Minibinder mutations against a Knr4/Smi1-like domain-containing protein

The target is a Knr4/Smi1-like domain-containing protein from an unclassified Chryseobacterium.

Target sequence: MKKVIFINKGLNNEDIKAVKCVDDKYMLLSYFVGQFRFLDDIQEVIDDLENVKNGLQTWGDIIYPLGNNWDIGYGNGSLDVENNVAYFLTGNKYNKSFKIPIQEFIDIMKDWKVFMT

Starting binder sequence: MTDEEEQAVTAVLLIAFRARASGDPGEKARLMAEIKRRLEQFPIEVRHLATQQVRQILGIRAR

Co-folded model of the target and the binder:
Amino acid sequence: MKKVIFINKGLNNEDIKAVKCVDDKYMLLSYFVGQFRFLDDIQEVIDDLENVKNGLQTWGDIIYPLGNNWDIGYGNGSLDVENNVAYFLTGNKYNKSFKIPIQEFIDIMKDWKVFMT
Amino acid sequence: MTDEEEQAVTAVLLIAFRARASGDPGEKARLMAEIKRRLEQFPIEVRHLATQQVRQILGIRAR
């Protein structure tokens, strides 16, 4: 069962695309995925997640020393990836915490890249 | 999303297009402030959706 869907709104001769969660409990996932609006940024997230999955880097390696920050910051939440699980941890009362397998997360990011192409 | 919510989101996106097209820093700042004010009035689910779309129009990167 999908956790997010991709929508396209045509306006002013432009395709304005977005990620919507199918259930409010996955709102942090939709927010994280949909913040990446450029194909190279989407691909960077995919590469980082695959490196973590394959044991080539830890999530800490990506966030801290490389300067990349995939946190859902500004009080909305955070993303922690450990033991092939992506933990979406809420920072406020509007969103819920949840976890998904890292491969499911990678697949969603790949599908988002295709949709944005 | 209700028809009223969709119309309100569309109005915000049109303001984002005007802000993108503006060459006047003062006008751009006022339009950006108006966008923020309108987004904050939306229910959380609508706000998250509209924010994605505004960021696309304005070319804002996540980082």

All structures and binding outcomes here are computed predictions, not measurements.

Trial 1. With R to H at position 20, predicted binding weakens. In the starting design, R20 on binder helix 1 forms a salt bridge with target E14. The variant cannot be placed reliably on the target, but histidine, shorter and mostly uncharged, probably fails to keep that pairing.

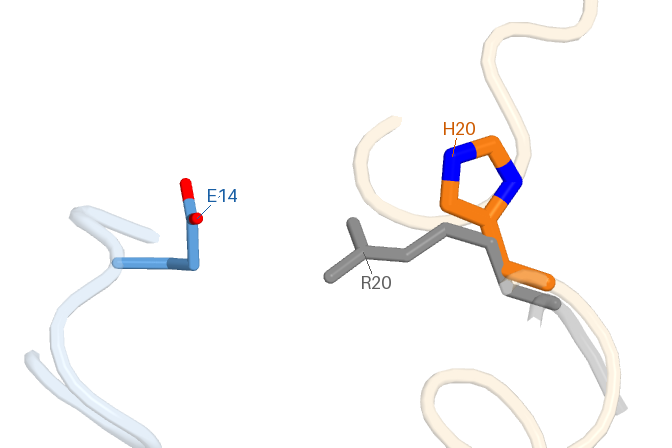
R to H at position 20 beside target E14, with the old side chain gray, the new one orange and target residues blue. Each close-up shows one of several predicted models, with close polar atoms joined by dashes; the text follows the consensus of the predictions, so the two can differ.

Trial 2. Once I to S at position 57 is made, the modelled interaction is severely undermined. I57, on binder helix 3, only grazes target I16, and the variant has no dependable pose. So light a contact hardly explains the loss; isoleucine may also support the binder's own fold.

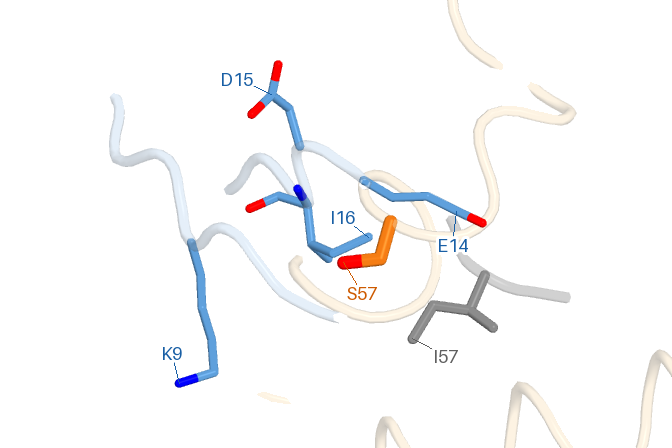
I to S at position 57, overlaid on the earlier pose, near target K9, E14, D15 and I16.

Trial 3. Status of E to F at position 6 with G to A at position 59: predicted affinity greatly diminished versus the running best. Binder E6, on helix 1, pairs with target K9, while loop residue G59 brushes target F38. The new contacts are uncertain. Losing the charge, stiffening the loop or both could be responsible.

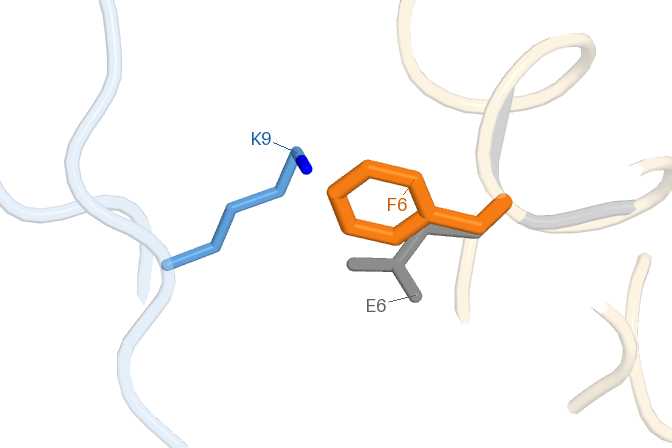
E to F at position 6, overlaid on the earlier pose, beside target K9.

Trial 4. Bearing R to W at position 61, the binder is predicted to bind much less strongly. Its loop residue R61 lies against target F38 and forms salt bridges with D40 and D41. No clear binding mode emerges for tryptophan, which offers packing surface but no charge for this acidic patch.

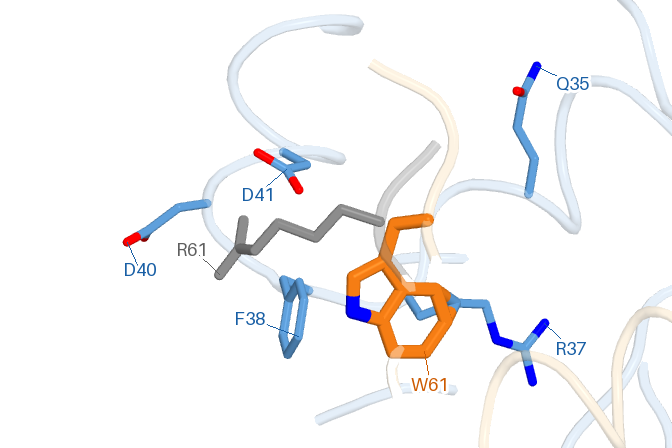
R to W at position 61 among target Q35, R37, F38, D40 and D41.

Trial 5. Following R to Y at position 61 and R to H at position 63, computed binding is sharply reduced. Binder R63, at the chain's end, pairs with target E44 and rests on W70, so both mutations remove a partner for target acids. The variant's placement is unresolved, and the loss cannot be divided between them.

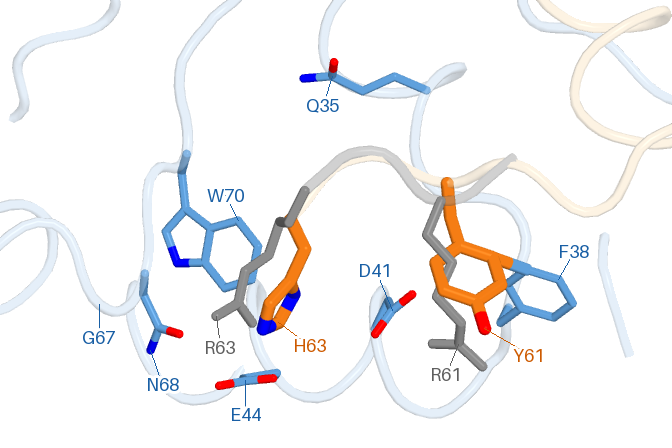
R to Y at position 61 and R to H at position 63 near target F38, D41, E44 and W70.

Trial 6. According to the structural model, F to Y at position 17 greatly decreases binding. F17, on binder helix 1, sits against target L11, N12 and E14. The added hydroxyl may be awkward to accommodate, but without a trustworthy pose the cause stays open.

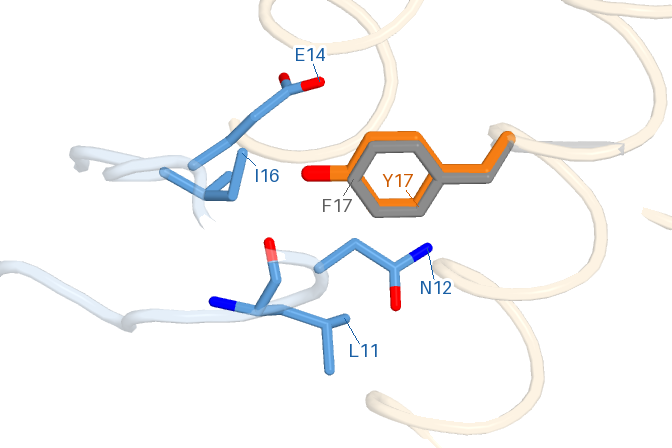
F to Y at position 17, overlaid on the earlier pose, near target L11, N12, E14 and I16.

Trial 7. With T to W at position 10 and R to E at position 63, predicted binding weakens. T10, on binder helix 1, hydrogen bonds to target K9 and touches L11. The new arrangement is unclear: tryptophan may crowd that site, and glutamate may repel target E44, formerly the partner of binder R63.

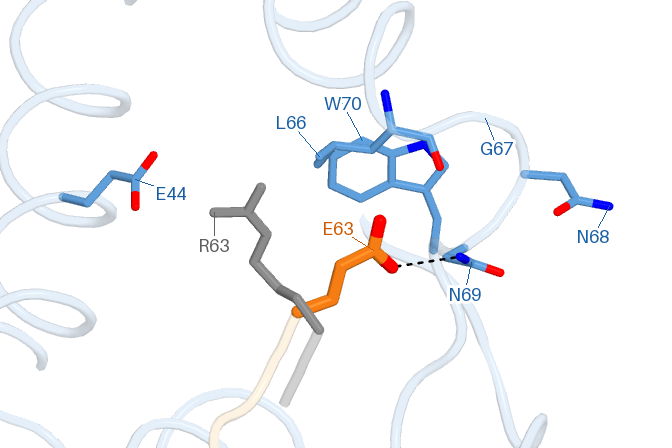
R to E at position 63 near target E44, N69 and W70.

Trial 8. Once E to D at position 6 is made, the modelled interaction is strengthened. Binder D6 keeps the salt bridge that E6 makes with target K9, so the contacts alone do not explain the gain. A shorter side chain may give up less freedom on pairing. This variant becomes the running best.

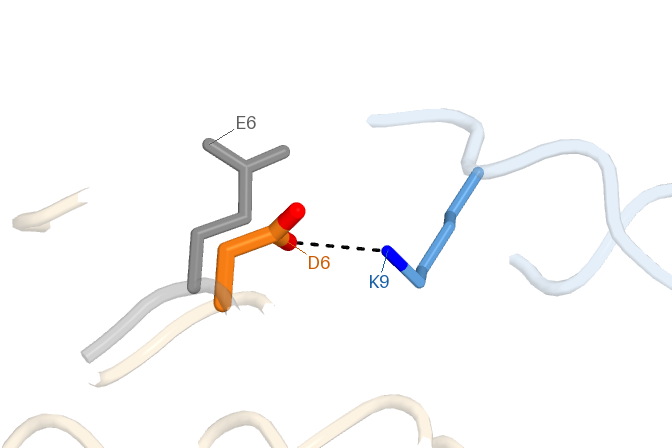
E to D at position 6 beside target K9.

Trial 9. Status of L to H at position 13: predicted affinity diminished versus the running best. On binder helix 1, histidine keeps leucine's packing against target K9 and L11 and adds a hydrogen bond to K9, while binder F17 gains contact with target I16. The cost of burying a polar ring may outweigh these additions.

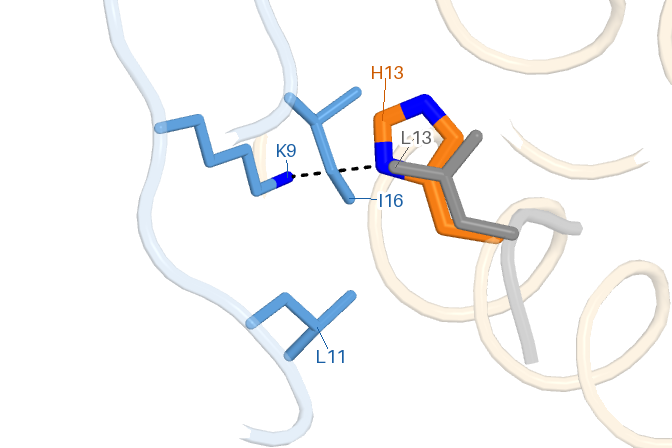
L to H at position 13 near target K9, L11 and I16.

Trial 10. Bearing D to V at position 6 and R to W at position 63, the binder is expected to bind far less strongly. In the running best, binder R63 only skims target L66, G67 and N69, whereas D6 pairs with target K9. That makes the lost acid the likelier cause, though the mutations are not separated and the variant lacks a reliable pose.

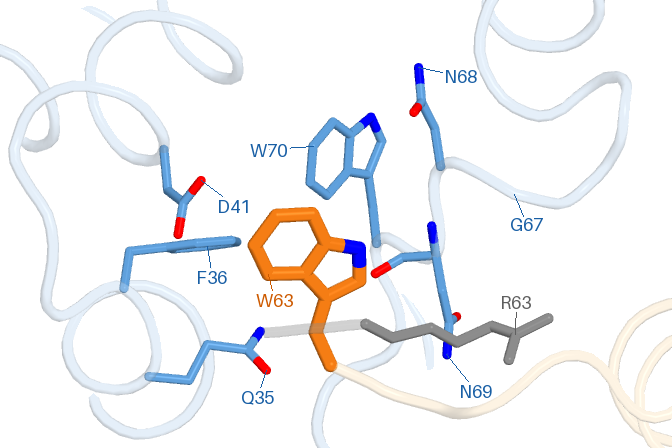
R to W at position 63 near target Q35, F36, G67, N69 and W70.

Trial 11. Following Q to M at position 53 and R to F at position 55, computed binding is enhanced. On binder helix 3, M53 keeps glutamine's contacts with target I16 and A18 and also reaches K9. F55 settles against target R37 and Y74, which arginine scarcely touches. Target R37 loses its hydrogen bond to binder Q56 and gains one to the backbone of binder I60. Better nonpolar packing, or less positive charge near R37, could account for the gain. Both mutations are carried forward.

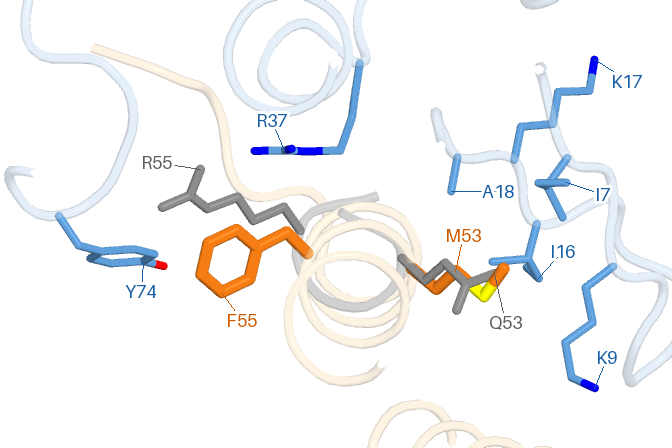
Q to M at position 53 and R to F at position 55 near target K9, I16, A18, R37 and Y74.

Trial 12. According to the structural model, F to Y at position 17 with R to G at position 61 decreases binding. Binder Y17 retains the ring's packing and hydrogen bonds to target E14 and the L11 backbone. Binder G61 loses the salt bridges to target D40 and D41 and only brushes F38. Either mutation could contribute, since tyrosine alone also fares poorly in trial 6.

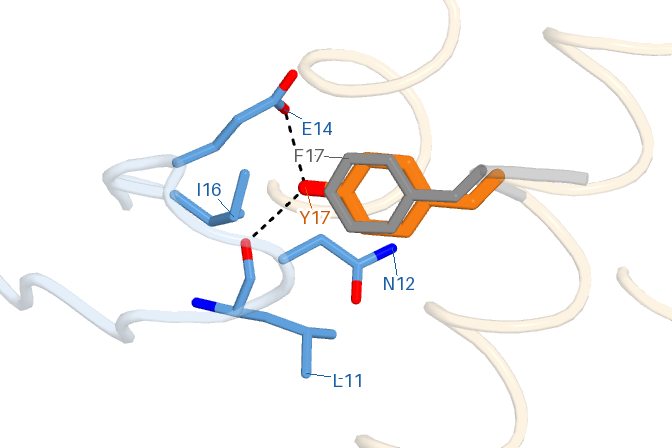
F to Y at position 17 near target L11, N12, E14 and I16.

Trial 13. With M to R at position 53, predicted binding weakens drastically. Binder M53 lies against target K9, I16 and A18. The variant cannot be positioned with confidence, but arginine would bring positive charge to a largely nonpolar patch beside a lysine, a plausible mismatch.

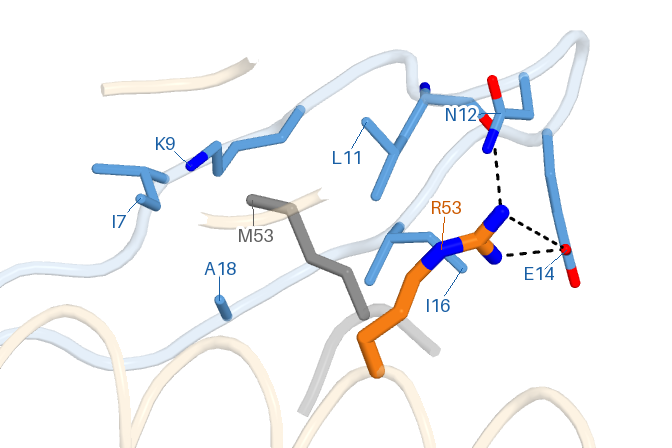
M to R at position 53 near target I7, K9, I16 and A18.

Trial 14. Once I to V at position 44 and E to K at position 45 are made, the modelled interaction stays about as in the running best. On binder helix 3, V44 rests on target M27, which isoleucine only grazes, and K45 turns a like-charge approach to target D24 into a salt bridge. Binder H48 gains contacts with target V19 and S30, and binder L49 with target K20. These apparent gains bring no clear benefit, and neither mutation is kept.

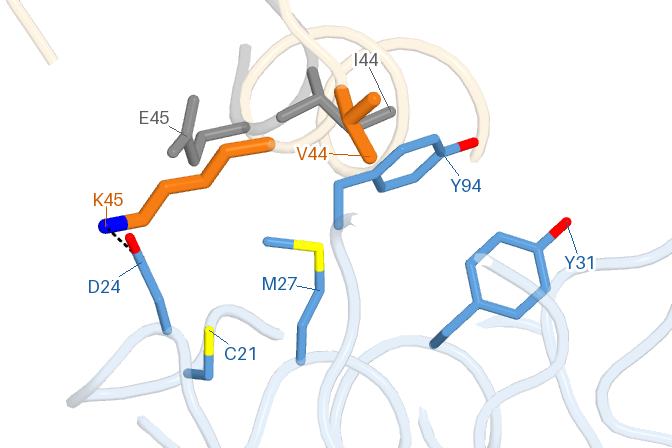
I to V at position 44 and E to K at position 45 near target D24, M27, Y31 and Y94.

Trial 15. Status of I to R at position 44 with F to L at position 55: predicted affinity improved over the running best. Where isoleucine skims target M27 and Y31, binder R44 reaches a target loop, lying against Y94 and hydrogen bonding to N95. Binder L55 keeps contact with target R37 but leaves Y74. Binder H48 and L49 gain the same contacts as in trial 14, and L49 leaves target A18. Arginine's reach is a plausible advantage, but neither mutation is tested alone. Both are carried forward.

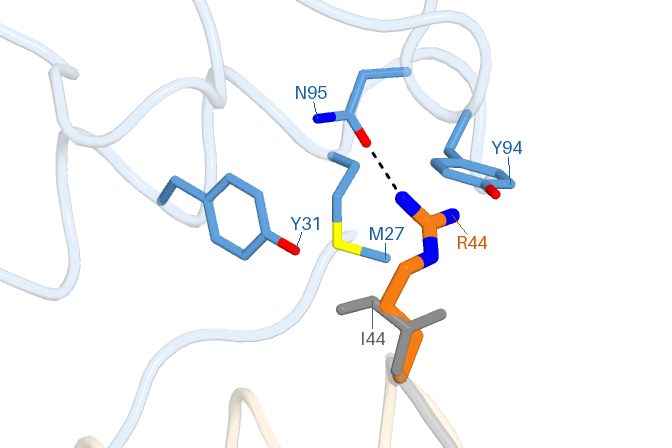
I to R at position 44 near target M27, Y31, Y94 and N95.

Trial 16. Bearing Q to Y at position 56, the binder is predicted to bind with roughly unchanged strength. Q56, on binder helix 3, hydrogen bonds to the backbone of target D15 and K17 and touches I16. Tyrosine gives up the K17 bond but adds packing against target K17, R37 and M116, while binder F17 reaches target I16. The exchange appears to balance, and Q56 stays.

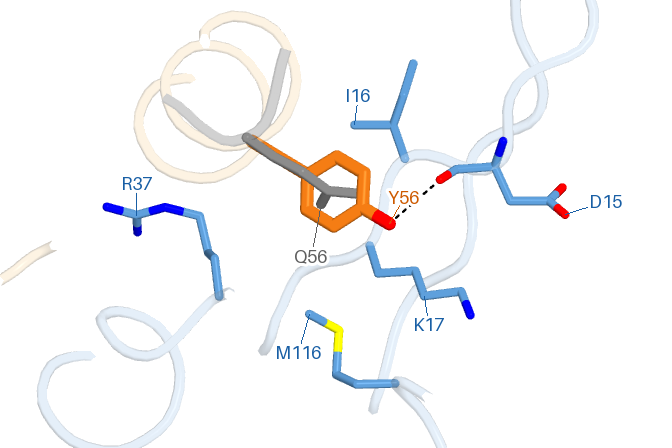
Q to Y at position 56 near target D15, I16, K17, R37 and M116.

The overall best design comes from trial 15 and is predicted to bind far better than the start. It carries E to D at position 6, I to R at position 44, Q to M at position 53 and R to L at position 55.

Final binder sequence: MTDEEDQAVTAVLLIAFRARASGDPGEKARLMAEIKRRLEQFPREVRHLATQMVLQILGIRAR

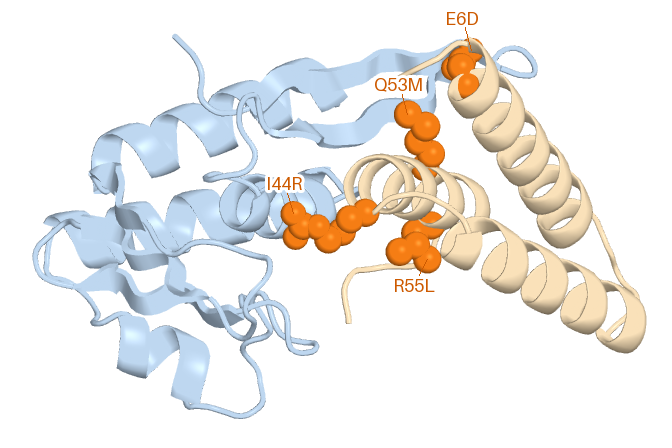
The final complex, with the target pale blue, the binder pale orange and side chains that differ from the start as orange spheres.

On binder helix 1, the predictions favor nonpolar packing flanked by complementary charges: L13 and F17 against target L11, an acid at position 6, preferably aspartate, for target K9, and R20 for target E14. On helix 3, they favor uncharged M53 over target I16 and A18, a nonpolar residue at position 55 beside target R37, and R44 near target Y94 and N95, although each arrives in a paired mutation. Binder H48, Q52 and Q56 hydrogen bond to the target backbone, and position 56 tolerates tyrosine. Binder I57 is worth keeping, as is R61 for target D40 and D41. The predictions disfavor removing the charges at positions 6, 20 and 61, placing arginine at 53, or making 13, 17 or 57 more polar, even where a new hydrogen bond appears.